# Shaping a nanobody against a thioredoxin-like protein

Our target, a thioredoxin-like fold domain-containing protein from the Patescibacteria group: MIFFLPYIYIIIGHMVTLQVVTVPGCVECRRFEEWWKVNSAQFPNVKFEEINALEQKGQELVFKYSIFSSPGLIINGDLFSTGGVNTEKLAAKLKEL

Our starting nanobody: EVQLVESGGGLVQPGGSLRLSCAASGRTISDLLMAWYRQAPGKGRELVAGILGLRSSLYADSVKGRFTISRDNAKNTLYLQMNSLRPEDTAVYYCAALDLSAIVQEGGGVFFAAYWGQGTLVTVSS

Backbone model:
Amino acid sequence: MIFFLPYIYIIIGHMVTLQVVTVPGCVECRRFEEWWKVNSAQFPNVKFEEINALEQKGQELVFKYSIFSSPGLIINGDLFSTGGVNTEKLAAKLKEL
Amino acid sequence: EVQLVESGGGLVQPGGSLRLSCAASGRTISDLLMAWYRQAPGKGRELVAGILGLRSSLYADSVKGRFTISRDNAKNTLYLQMNSLRPEDTAVYYCAALDLSAIVQEGGGVFFAAYWGQGTLVTVSS
Repeated sequence: MIFFLPYIYIIIGHMVTLQVVTVPGCVECRRFEEWWKVNSAQFPNVKFEEINALEQKGQELVFKYSIFSSPGLIINGDLFSTGGVNTEKLAAKLKEL
Repeated sequence: EVQLVESGGGLVQPGGSLRLSCAASGRTISDLLMAWYRQAPGKGRELVAGILGLRSSLYADSVKGRFTISRDNAKNTLYLQMNSLRPEDTAVYYCAALDLSAIVQEGGGVFFAAYWGQGTLVTVSS
């Protein structure tokens, strides 16, 4: 049984995590952040986290996923892309989750 | 330009120990993020251990408590002490260096300089 009340939605649905590893001064990171601001309402089940590669958590992700260019996008713990973001592919991936 | 040369690999029996060395030249390793990766036959390259920022180390779950990453800034050398070795530790071990702070560029993404050694083979077999 599926209800659209906030409590039931949380119990039934799985949150999709989107972690974005960024570096200060990264133009492609800012370009992605602007796209996400405009489009994030289409993905209400996505928990978004921005992570600075220069801080400890970011360095862990850079090593774990070999993120050698920014931004690095990680969806549900799996590396999706590094460098410039193909927003059409990203939107398609998030819709199927 | 950073050059990395690994040494210390070899054949060892299960339960044995090895110490890998990674001699760096061209840059002082204290300014770099340093890591060991490994690639087993038929598998992808995976993180083994890394030195994060100041005083922090990261280990793969499979090696925690058995392996220790360290560096000697005076010798410009990264180490991996591997104890209680198992057959599943058999792999080519690679030293890696990453410079996040010296290569922040305007215009597009930030491209991190990643430097790799040639690898050193570790075989754990009885």

Every structure and binding verdict here came from computation, not measurement. Numbering runs sequentially along each chain, without an antibody scheme.

Let's look at the site. A target helix presented Gln59, Glu60 and Phe63 to the binder's CDR1, CDR2 and framework. The binder's long CDR3 lay along the target loop from Phe68 to Ser70 and reached the stretch from Val23 to Glu28. Each round began from the best design so far, which I'll call the template.

## 1. L33D/G109S/F111Q

Within the binder, L33D/G109S/F111Q left predicted affinity about the same, so the template stayed. Asp33 kept leucine's contact with target Phe63 but lost Gln59. Ser109 added hydrogen bonds to the target backbone at Ser70 and Gly84, while Gln111 still lay against Ser69. Gains and losses may have cancelled.

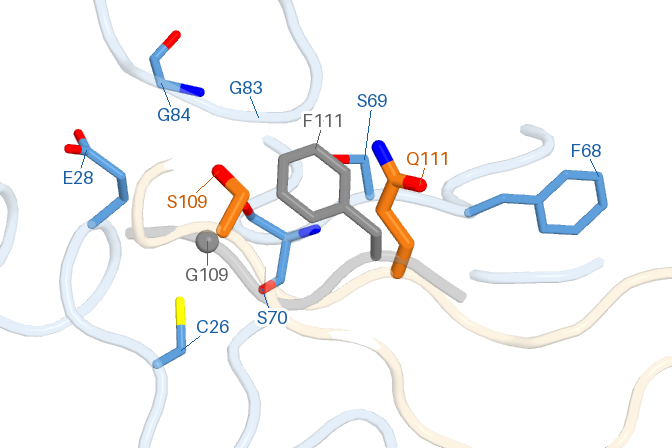
G109S/F111Q near target Ser69, Ser70 and Gly84, with old side chains gray, new ones orange and target residues blue. In every panel, a dashed line is a polar contact in that particular model; the text counts only contacts that most of the models share.

## 2. L100I/G108E/F112D

With L100I/G108E/F112D, the target was predicted to be held about equally tightly, and the changes were dropped. Ile100 added target Ala53 to its Leu54 contact, but Glu108 and Asp112 let go of the target, sacrificing backbone hydrogen bonds to Val27, Glu28 and Phe68. The contacts don't explain why that cost so little.

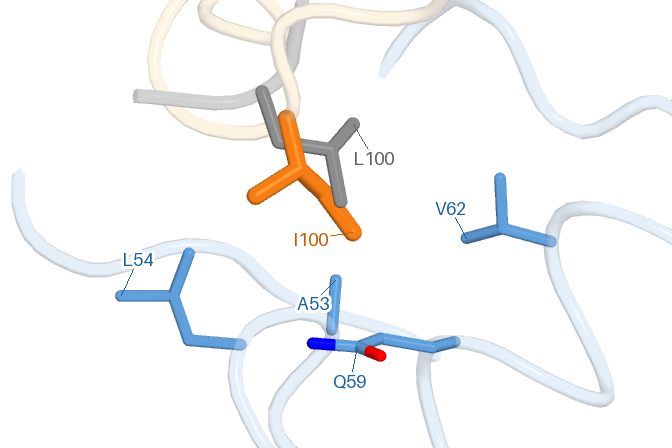
L100I beside target Ala53 and Leu54.

## 3. L33V/L52Y/Q105S

For L33V/L52Y/Q105S, the computed verdict was detrimental. In the template, Leu33 and Leu52 both rested on target Gln59 and Phe63, while Gln105 grazed Gly25. The variant couldn't be placed reliably, so a spoiled fit against the helix is only a guess.

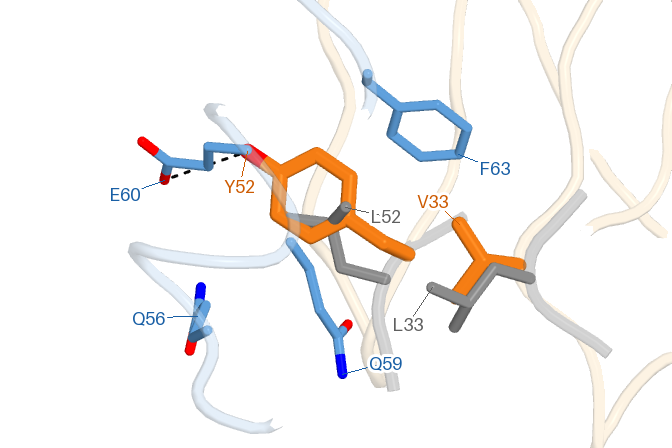
L33V/L52Y with target Gln59, Glu60 and Phe63.

## 4. L52I/L98Y/F111N

The L52I/L98Y/F111N variant showed poorer predicted binding. Binder Leu52 had covered the target helix, Leu98 had bridged target Phe63 and Phe68, and Phe111 had met Ser69. Again no trustworthy arrangement emerged, and we can't single out a culprit.

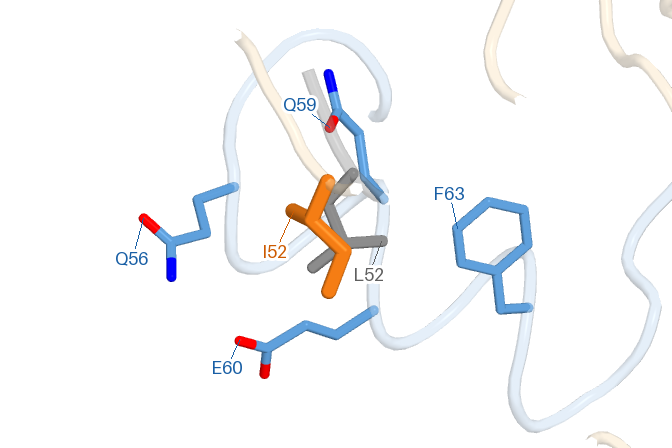
L52I with target Gln59, Glu60 and Phe63.

## 5. A114V

In this model, A114V appeared to leave the binder better at binding the target, and it entered the template. This CDR3 position touched target Phe68 both before and after. Valine's extra methyl groups probably covered the aromatic ring more fully, improving a contact that already existed.

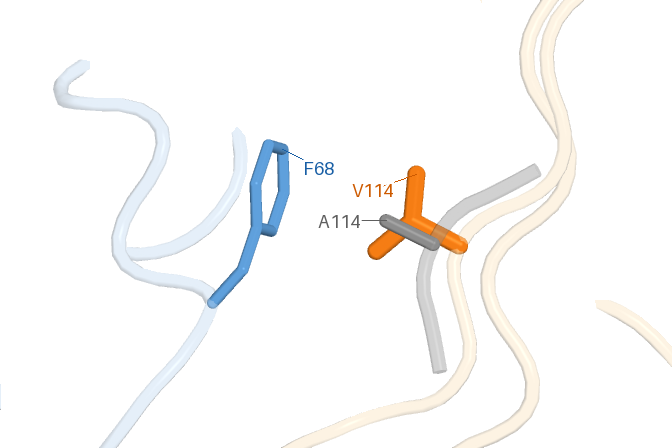
A114V beside target Phe68.

## 6. Q105M/F112I

The Q105M/F112I changes did not appreciably alter predicted affinity and weren't kept. Met105 gave up a hydrogen bond to the backbone of target Gly25. Ile112 traded target Val23 for Val62 while preserving its packing and backbone bond with Phe68, suggesting that an aliphatic side chain could serve here.

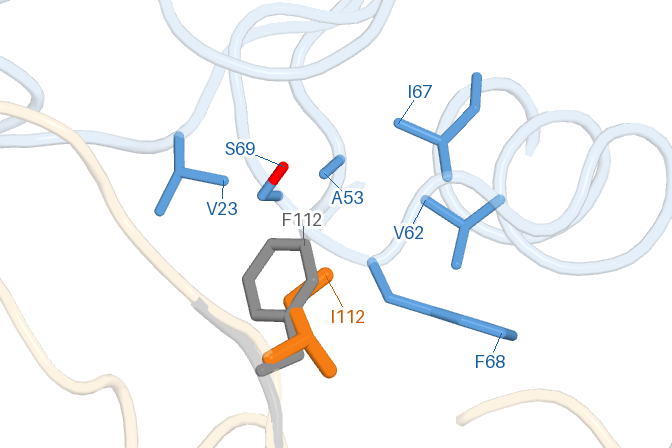
F112I among target Val23, Val62 and Phe68.

## 7. L52K/G108H

Had L52K/G108H been adopted, the predicted hold on the target would have been weaker. In CDR2, Lys52 formed a salt bridge with target Glu60 but lost leucine's contacts with Gln59 and Phe63. Binder position 108 switched its backbone bond from target Glu28 to Gly84. Perhaps the charge pair couldn't repay the lost packing, though either change could be responsible.

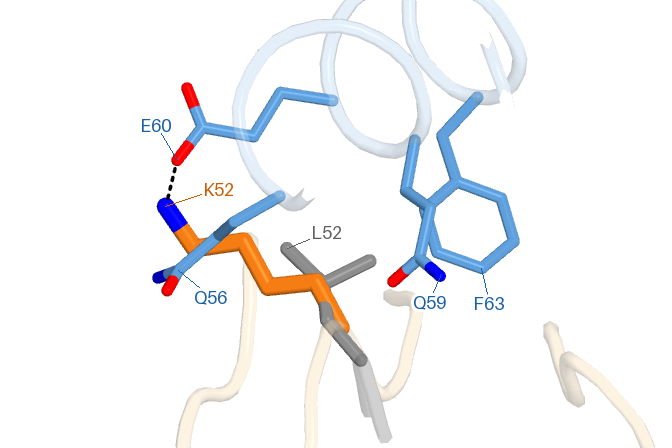
L52K near target Gln59, Glu60 and Phe63.

## 8. G108K/F112V/V114E

Next came G108K/F112V/V114E; the computed verdict was strongly detrimental. Lys108 lost the backbone bond to target Glu28, and the smaller Val112 held Phe68 but no longer reached Val23. Glu114 put a carboxylate against target Phe68, plausibly a poor exchange where nonpolar valine had helped.

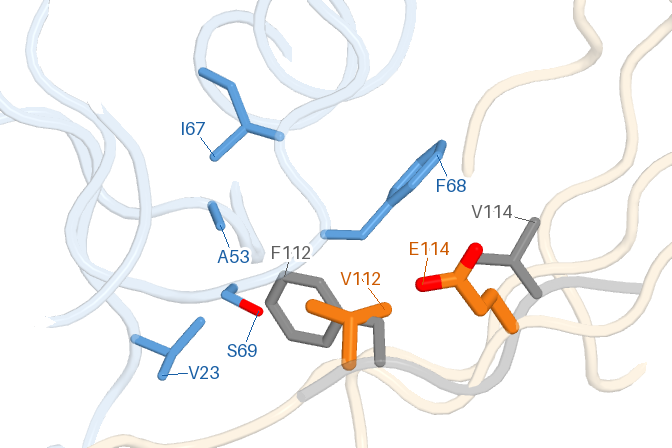
F112V/V114E near target Val23 and Phe68.

## 9. G53S/V110I/F112L

The G53S/V110I/F112L variant showed better predicted binding and became the template. In CDR2, Ser53 hydrogen-bonded to target Gln59 through both side chain and backbone, where glycine had only brushed it. Ile110 spread from target Cys26 onto Val23 and Gly25. Leu112 exchanged target Val23 for Val62 and kept Phe68. Added polar bonds and fuller packing may both have contributed.

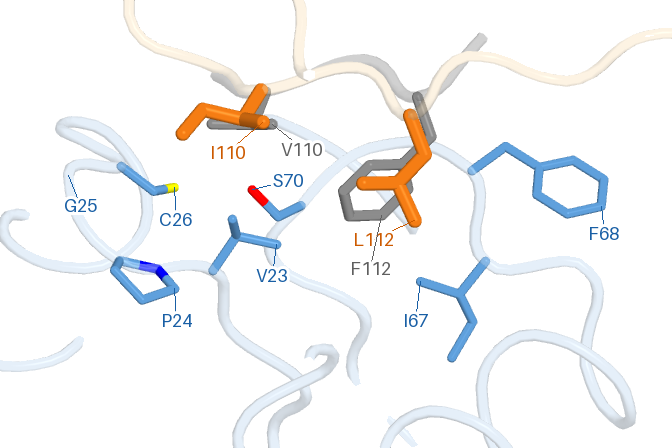
V110I/F112L among target Val23, Gly25, Cys26 and Phe68.

## 10. L33D/S56G

As modelled, L33D/S56G appeared to leave the binder worse at binding. In CDR1, Asp33 replaced leucine's packing against target Gln59 with a hydrogen bond. In CDR2, Gly56 lacked the hydroxyl that had bonded to target Gln56. New contacts from neighbouring CDR2 residues apparently didn't compensate.

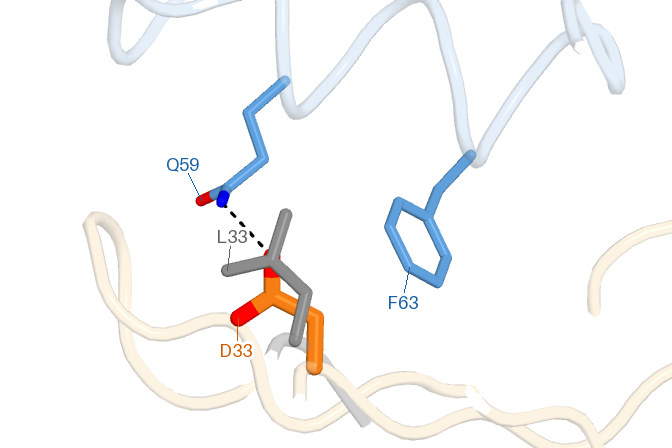
L33D beside target Gln59 and Phe63.

## 11. S53G/L100F/F111Y

Within the binder, S53G/L100F/F111Y decreased predicted affinity. Returning to Gly53 removed the side-chain bond to target Gln59. Bulkier Phe100 also left Gln59, reaching target Ala53 and Val62, while binder Leu112 lost Val62, possibly through crowding. Tyr111 stayed on target Ser69.

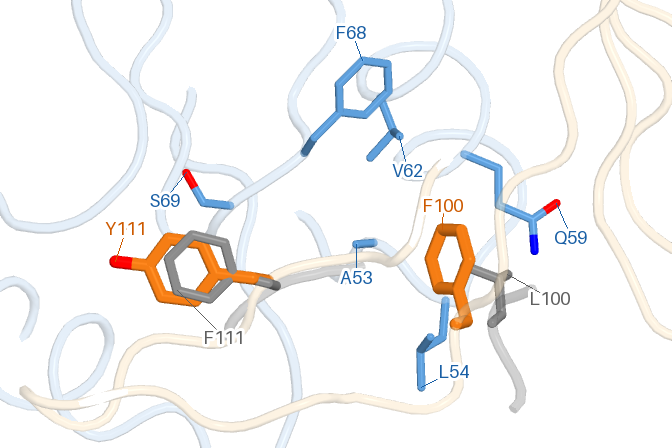
L100F/F111Y near target Ala53, Leu54, Val62 and Ser69.

## 12. L54K/L100R

With L54K/L100R, the target was expected to be held more weakly. The binder's own Leu54 had only skimmed target Gln56, so lysine there had little contact to lose. Leu100, however, had nestled against target Leu54 and Gln59, which arginine scarcely reached. I'd suspect that a charged group suited this partly nonpolar patch poorly.

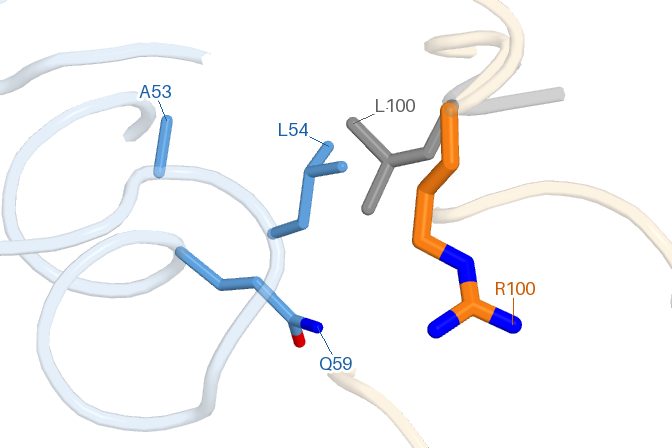
L100R near target Leu54 and Gln59.

## 13. L33T/G107Y

For L33T/G107Y, the prediction was strongly detrimental. Shorter, polar Thr33 retained target Phe63 but lost Gln59. In CDR3, Tyr107 found no lasting partner where glycine had grazed target Glu28. The loop may have needed glycine's flexibility, but the contacts alone don't explain so large a drop.

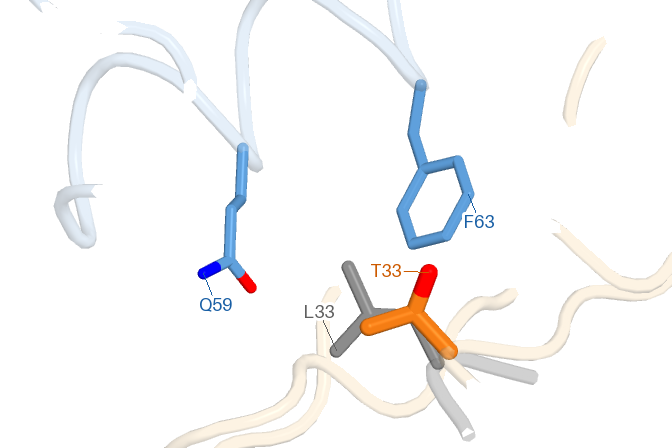
L33T beside target Gln59 and Phe63.

## 14. Q105E/F111Y

The Q105E/F111Y variant showed essentially unchanged predicted binding, and the template stood. Glu105 lost only glancing contacts with target Gly25 and Val27, and Tyr111 met Ser69 as phenylalanine had. That suggests round 11's loss came from binder position 53 or 100.

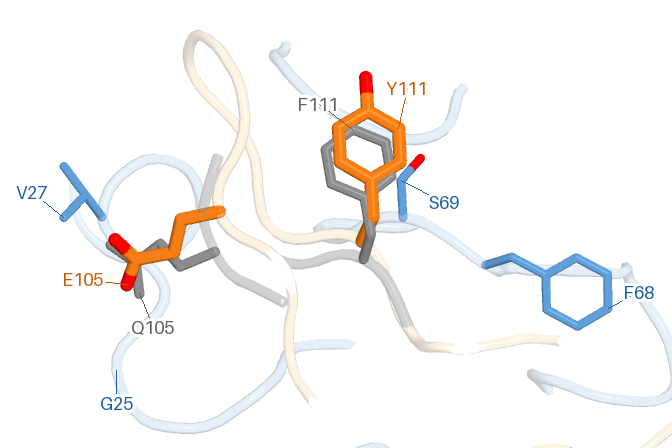
Q105E/F111Y near target Gly25, Val27 and Ser69.

## 15. L33S

In this model, L33S appeared to make the nanobody a worse binder. Here we had position 33 in isolation. Serine still touched target Phe63 but lost Gln59, and binder Leu52 and Leu58 lost contact with target Gln56 and Phe63, respectively. Leucine's bulk probably supported the whole cluster against the helix.

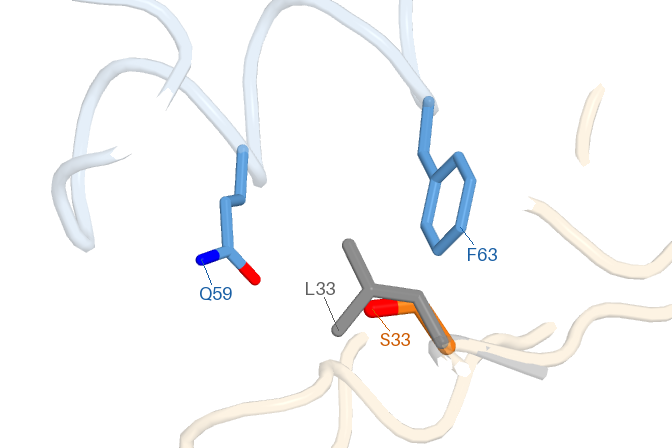
L33S beside target Gln59 and Phe63.

## 16. I103L/G109S

The I103L/G109S changes increased predicted affinity and were carried forward. Binder position 103 remained at the fringe, near target Val23. Ser109 hydrogen-bonded to the backbone of target Ser70, as in round 1, where glycine had offered little. Binder Ser53 also gained a bond to target Gln56. Ser109 seems the likelier contributor, though it was never tested alone.

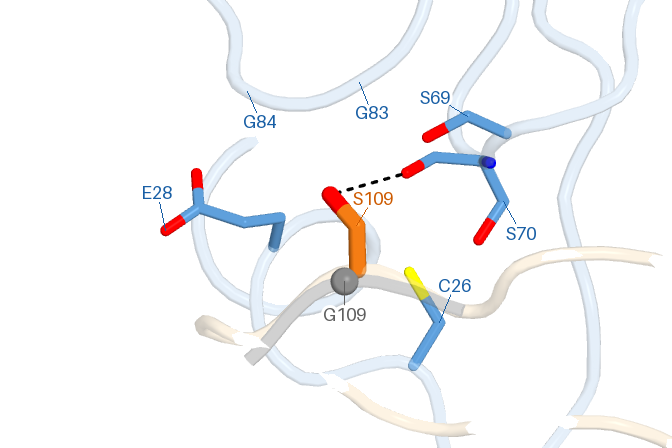
G109S near target Glu28, Ser70 and Gly84.

## 17. L33D/Q105E

Had L33D/Q105E been adopted, the predicted hold would have been far weaker. Asp33 lost its packing against target Gln59, and binder Ser53 lost its Gln56 bond and its backbone bond to Gln59. Glu105 again shed only faint contacts. Since Q105E was tolerated in round 14, suspicion falls on the charged aspartate beside target Phe63.

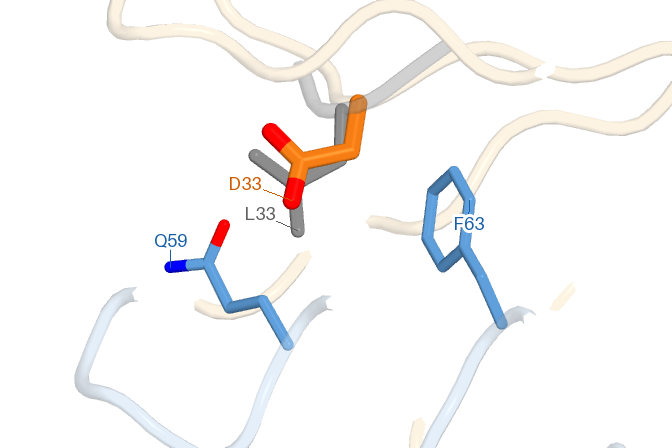
L33D with target Gln59 and Phe63.

## What the predictions favored

The best design came from round 16 and carried G53S/I103L/G109S/V110I/F112L/A114V, with far better predicted binding than the start.

Here is its sequence: EVQLVESGGGLVQPGGSLRLSCAASGRTISDLLMAWYRQAPGKGRELVAGILSLRSSLYADSVKGRFTISRDNAKNTLYLQMNSLRPEDTAVYYCAALDLSALVQEGGSIFLAVYWGQGTLVTVSS

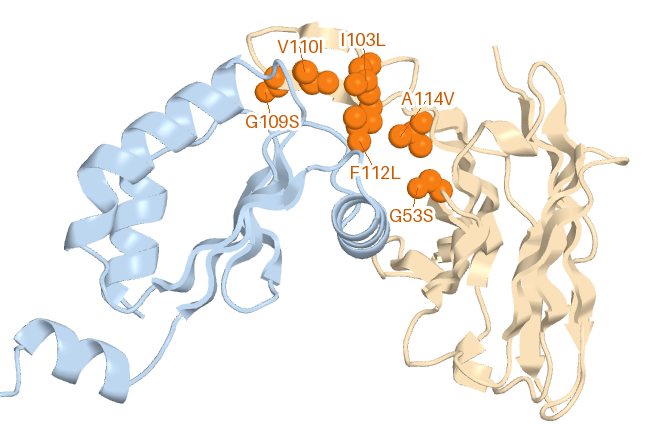
The final complex, with the target pale blue, the binder pale orange and side chains that differ from the start as orange spheres.

So what did this target want? At its helix, the predictions favored nonpolar cover around Gln59 and Phe63, supplied by binder Leu33, Leu52, Leu98 and Leu100, with framework Tyr37 and Leu47 alongside. At the edge, the small hydroxyl side chains of binder Ser53 and Ser56 bonded to target glutamines.

Along the target's loops, they favored backbone pairing backed by aliphatic side chains: binder Ile110 against Val23 and Cys26, and Leu112 and Val114 against Phe68. Binder Ser109 added a bond to the target backbone. Binder positions 105 and 111 looked permissive.

Above all, the predictions argued against small or polar replacements for binder Leu33, which broke even only once, alongside G109S/F111Q. More tentatively, because these changes came in groups, they disfavored charge at binder positions 52, 100 and 114, and bulk in place of Gly107.